Design review of a minibinder against ribosomal protein bL28

The target was the large ribosomal subunit protein bL28 from Phocaeicola vulgatus.

Target sequence: MSKICQITGKKAMIGNNVSHSKRRTKRTFDVNLFTKKFYYVEQDCWISLNICANGLRVINKKGLDAALNEAVTKGYCDWKSIKIIG

Starting binder sequence: PSLEHVRRIARRLVEAVPDERLRAEARRLARVPRPSRRLNRASARLWRRLGRVPPASKTMFFLTQALRVATRAMQ

All structures and outcomes described here were computed, and none was measured.

1. The first mutant, R8→H + R12→Y + F62→V + V69→Y, lowered computed binding. It removed two arginines from the binder's helix 1 and shifted aromatic bulk along its helix 4. Neither it nor the starting design could be placed reliably on the target, so no contacts explained the drop, and the starting design was kept.

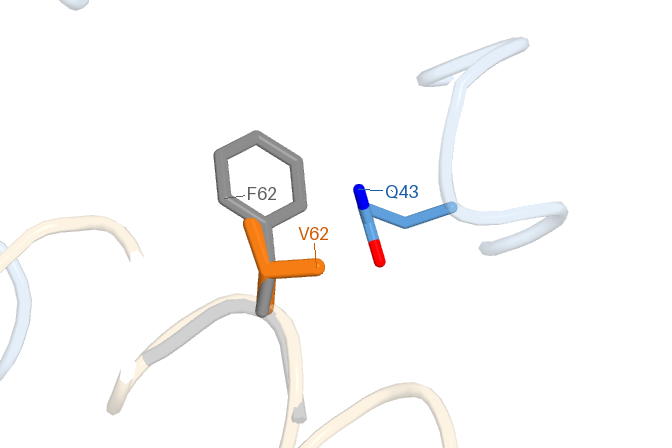
Binder replacement F62→V near target Q43, with the old binder laid onto the new pose, the old side chain in gray, the new one in orange and the target in blue. Each close-up shows one of several predicted models, with close polar atoms joined by dashes; the discussion ignores those that don't recur across predictions.

2. With K58→H in helix 4, the binder was less likely to bind, by the model. A long, positively charged side chain gave way to a shorter, mostly neutral ring. The binding position was uncertain both before and after, leaving the cause open, and K58 stayed.

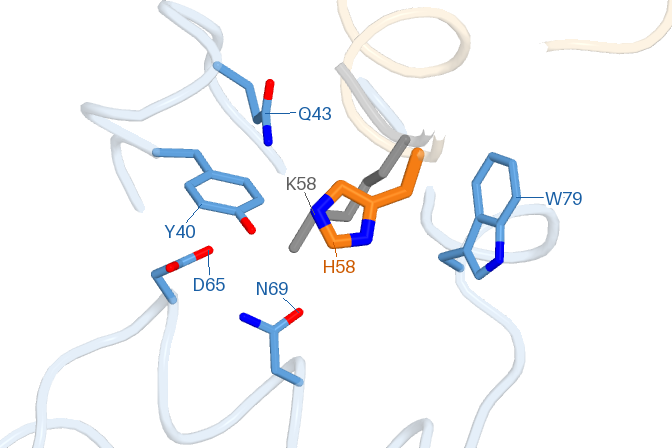
Binder replacement K58→H, with target Y40, Q43, D65, N69 and W79.

3. R21→E + S43→L + T64→I + T71→V sent computed binding down. The mutant reversed a charge in the binder's helix 2 and made three small polar residues in helices 3 and 4 hydrophobic. The extra nonpolar surface produced no dependable pose to interpret, and none of the four replacements was kept.

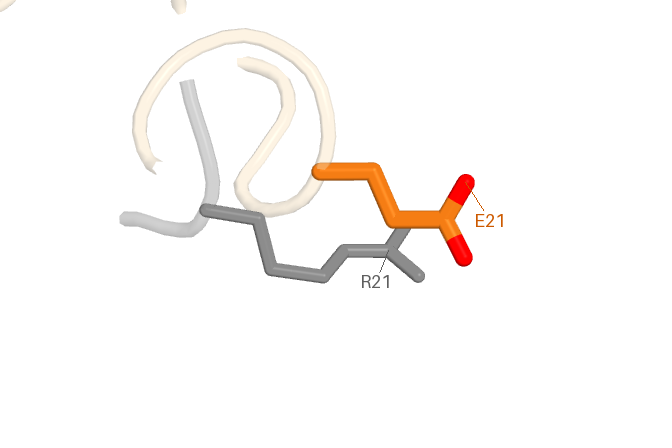
Binder replacement R21→E, with no target residue close enough to be drawn.

4. L63→Y, in helix 4, made binding less likely in the model. Tyrosine is bulkier and more polar than leucine, but without a trustworthy pose it was unclear whether this mattered to the interface or to the binder's own fold. The starting sequence remained the best design so far.

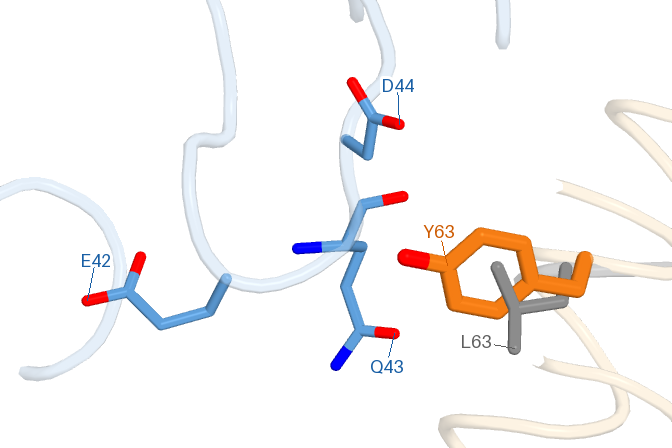
Binder replacement L63→Y, with target E42, Q43 and D44.

5. After F61→Q, also in helix 4, computed binding fell. Trading an aromatic ring for a polar amide may have removed useful hydrophobic surface, although the placement was again too uncertain to show this. The replacement was dropped.

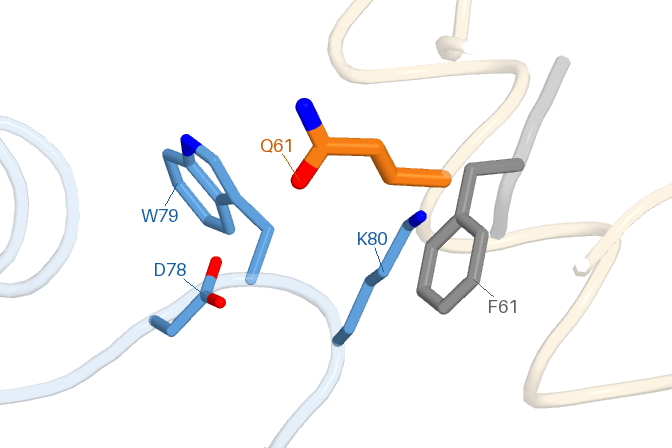
Binder replacement F61→Q, with target D78, W79 and K80.

6. H5→R + F61→W + A66→M raised computed binding sharply, and the binder now took up a well-defined position. In helix 1, R5 formed a salt bridge with target D44 and hydrogen bonds to the backbone of target D44 and G86. In helix 4, W61 lay against target W79, K80 and I84, while M66 rested on target C45 in a strand. A charged anchor on one helix and nonpolar packing on another plausibly worked together, though no single replacement could be credited. All three were carried forward in the new best design so far.

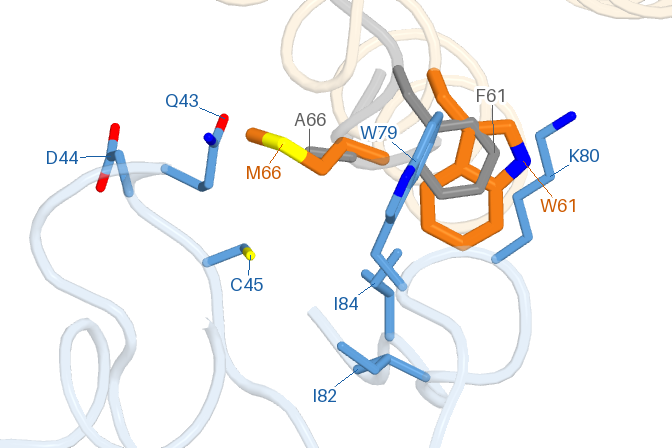
Binder replacements F61→W + A66→M, with target Q43, D44, C45, W79, K80, I82 and I84.

7. The mutant V14→I + R34→S + R37→A + T59→R was less likely to bind, by the model, than the best design so far. Binder positions 14 (helix 1), 34 (a loop) and 37 (helix 3) had no lasting contact with the target in either form. In helix 4, T59 had only grazed target Q43, whereas R59 hydrogen-bonded to it. Binder R12 exchanged its hydrogen bond to the backbone of target Q43 for a salt bridge with D44, and binder K58 gained a salt bridge with target D65. Binder W61 gained a hydrogen bond to the backbone of target W79 but lost touch with I84. The added polar contacts thus brought no net benefit, the loss could not be traced to one replacement, and the set was discarded.

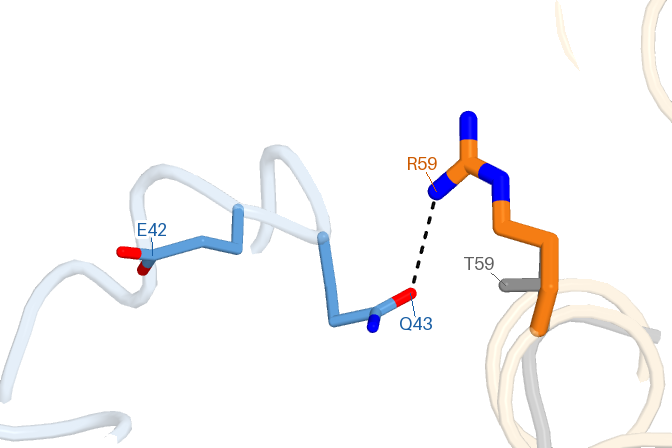
Binder replacement T59→R, with target E42 and Q43.

8. With K58→I + W61→L + F62→Y + V69→S, all in helix 4, computed binding dropped steeply and the binder adopted a different pose. K58 had hydrogen-bonded to target N69 and leaned on W79, whereas I58 sat against target C45 and bonded through its backbone to Q43. L61 still met target W79 and I84, but not K80. F62 had nestled among target Y40, Q43, C45 and I84, and V69 had touched target I84, yet neither Y62 nor S69 held a stable contact. Putting hydroxyl groups on a nonpolar face may have contributed, but four simultaneous replacements left that unproven. The mutant was set aside.

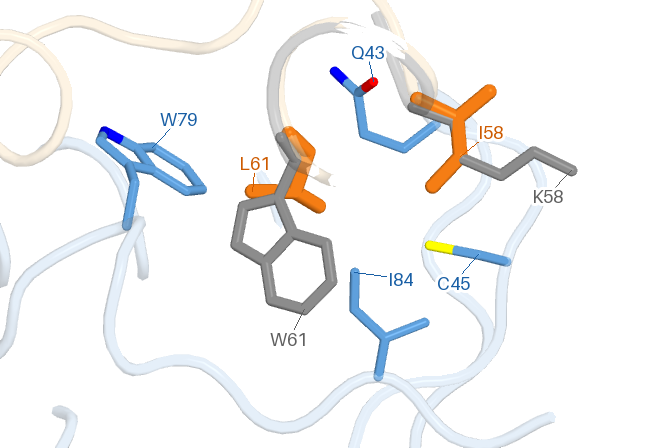
Binder replacements K58→I + W61→L, with target Q43, C45, W79 and I84 and the old binder laid onto the new pose.

9. V32→N + M66→Q + V69→F left the binder far less likely to bind, according to the model. Binder loop position 32 had no persistent contact before or after. Q66 still lay on target C45 and added a hydrogen bond to the backbone of Q43, while F69 touched target I84 as valine had. Binder R12, K58 and W61 shifted their contacts as in mutant 7, and R5 lost its bond to the backbone of target G86. A polar amide may suit the C45 patch poorly, or phenylalanine may be too bulky beside I84, but the contacts did not distinguish these possibilities. None of the three was retained.

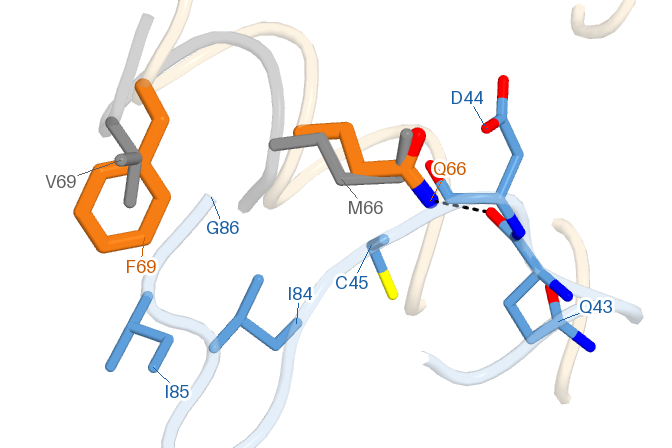
Binder replacements M66→Q + V69→F, with target Q43, D44, C45, I84, I85 and G86.

10. V69→I alone left computed binding essentially unchanged. Valine had reached only target I84, and the slightly longer isoleucine also met I85 and G86 at the target's C-terminus. Binder P55 came against target W79, binder K58 formed a salt bridge with target D65, and binder T59 hydrogen-bonded to target Q43, while binder W61 parted from target I84. The broader contact gave no clear advantage, so mutant 6 remained the best design so far.

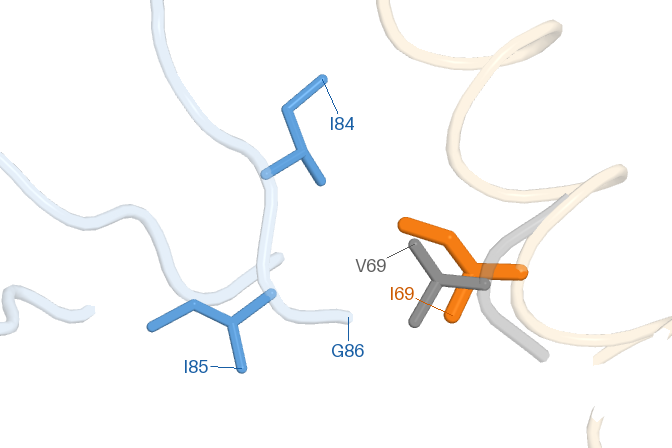
Binder replacement V69→I, with target I84, I85 and G86.

11. For A10→L + R11→E + V69→I + R72→K, computed binding went up. I69 again extended from target I84 to I85 and G86, and binder K58 and T59 again gained their links to target D65 and Q43. Binder positions 10 and 11 in helix 1 and 72 in helix 4 made no consistent contact before or after. Since V69→I alone had been neutral, at least one of these probably mattered, perhaps through helix packing or charge balance, and possibly in concert with I69. All four replacements were carried forward.

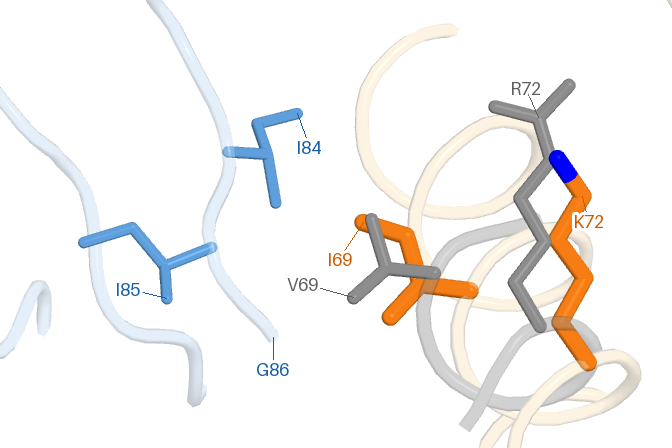
Binder replacements V69→I + R72→K, with target I84, I85 and G86.

12. With R21→E, the binder was about as likely to bind as before, by the model. Neither side chain at this helix 2 position engaged the target in a lasting way, which was consistent with a charge reversal having little effect. Mutant 11 stayed the best design so far.

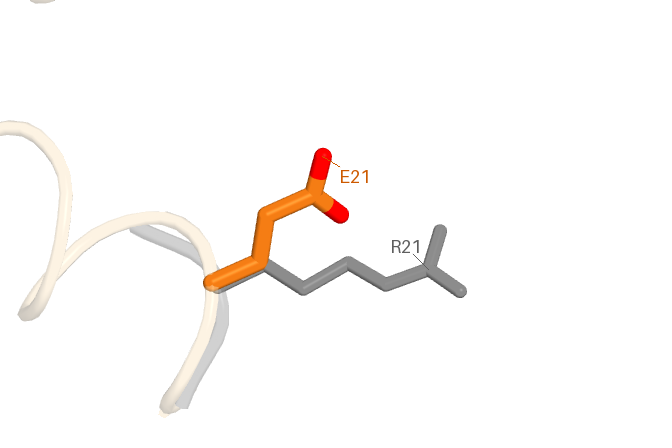
Binder replacement R21→E, with no target residue near enough to appear.

13. R12→S, in helix 1, brought computed binding down. The arginine had lain along target Q43 and hydrogen-bonded to both its side chain and its backbone. Serine kept none of this, presumably being too short to reach that loop. Binder P55, T59 and I69 also lost contacts with target K80, Q43 and G86, respectively, suggesting that R12 helped to seat the wider interface. The arginine was retained.

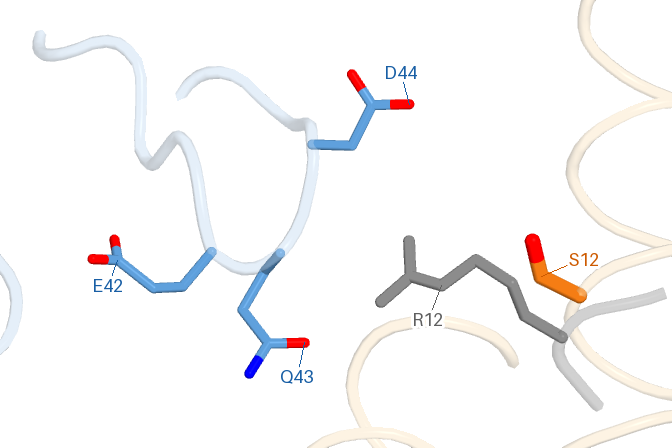
Binder replacement R12→S, with target E42, Q43 and D44.

14. V14→I + R21→E + A26→L caused a large fall in computed binding. None of these positions in helices 1 and 2 held a steady contact with the target in either design, although binder P55 and T59 lost their contacts with target K80 and Q43. R21→E had been neutral alone, so suspicion fell on the larger side chains at 14 and 26, which may have disturbed the binder's own packing. The contacts did not account for the size of the fall, and the mutant was dropped.

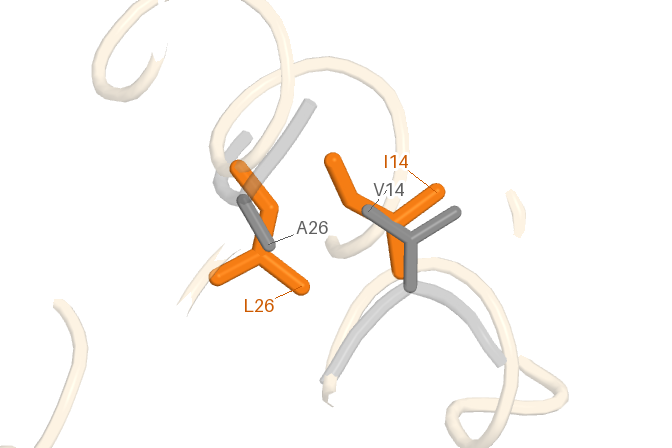
Binder replacements V14→I + A26→L, with no target residue close enough to be drawn.

15. W61→L made the binder more likely to bind, by the model. Tryptophan had covered target W79, K80 and I84, and leucine kept only W79 and K80. Binder P55 also lost target K80, and binder I69 lost target G86, so added contact was not the explanation. A compact aliphatic side chain may simply have fitted better against this helical part of the target. The same replacement had been part of mutant 8, showing how a losing combination can hide a useful change. L61 was carried forward.

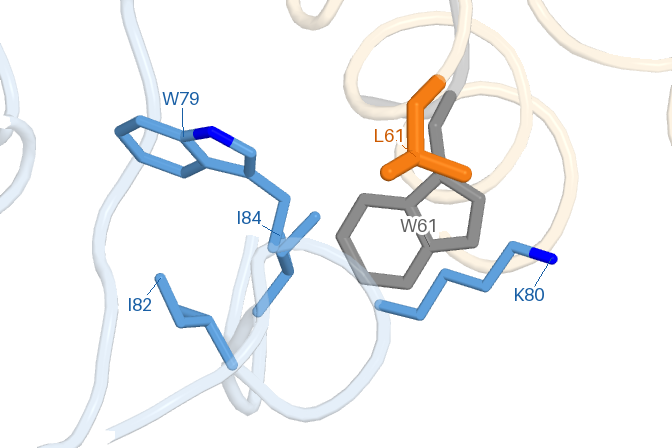
Binder replacement W61→L, with target W79, K80, I82 and I84.

16. With R12→Q + L61→F + F62→H, computed binding plunged, and the binder could no longer be placed reliably. Beforehand, R12 had bonded to the backbone of target Q43, L61 had rested on target W79 and K80, and F62 had sat among target Y40, Q43, C45, W79, I82 and I84. A smaller, more polar histidine in that largely hydrophobic site was a plausible cause, but its effect could not be separated from those of the other two replacements. None was kept.

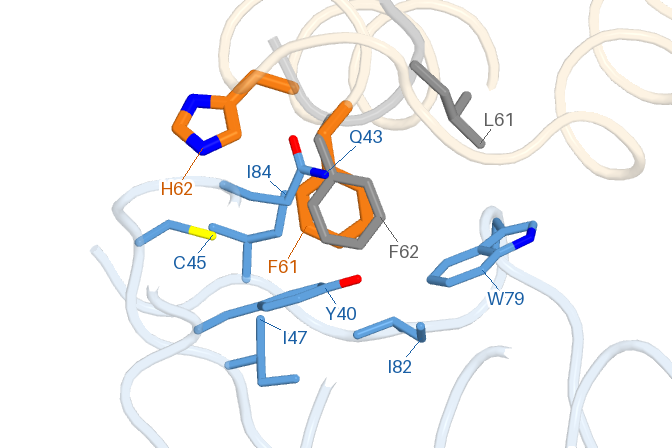
Binder replacements L61→F + F62→H, with target Y40, Q43, C45, I47, W79, I82 and I84.

The best design overall was mutant 15, which differed from the start by H5→R + A10→L + R11→E + F61→L + A66→M + V69→I + R72→K. Its computed binding was far above that of the starting design, and its interface was predicted with confidence.

Final binder sequence: PSLERVRRILERLVEAVPDERLRAEARRLARVPRPSRRLNRASARLWRRLGRVPPASKTMLFLTQMLRIATKAMQ

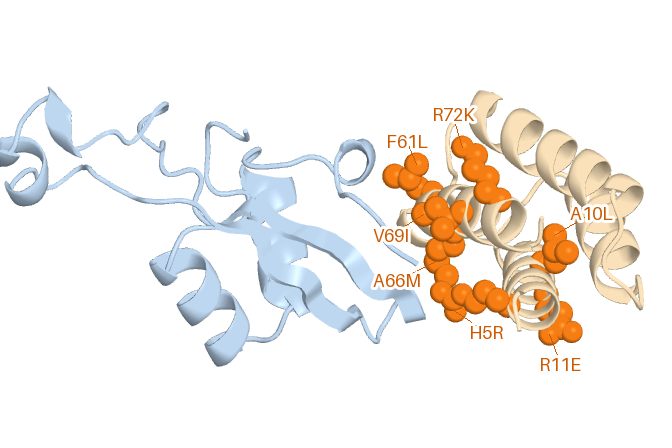
The whole final complex, with the target in pale blue, the binder in pale orange and the side chains that differ from the start as orange spheres.

Taken together, the predictions favored a nonpolar face on binder helix 4, laid across target Y40, C45, W79, I82 and I84. Binder F62 made the broadest contact, although it was only ever replaced in combination. Position 61, against target W79 and K80, did better with leucine than with tryptophan. Binder M66 supplied a flexible hydrophobic side chain over target C45 and I84, and binder Q65 also rested on I84. At position 69, beside the target's C-terminal isoleucines, valine and isoleucine served about equally.

Around that face, the predictions favored long, positively charged side chains: binder R5 for target D44 and the backbone of G86, binder R12 for the backbone of target Q43, and binder K58 for target D65, N69 and W79. Binder T59 added a hydrogen bond to target Q43. The model disfavored shortening R12 to serine and, with less certainty about the individual causes, combinations that put more polar residues at binder positions 62, 66 or 69, an aromatic ring at 69, or extra bulk at 14 and 26. Additional hydrogen bonds and salt bridges were not in themselves a reliable sign that computed binding would rise.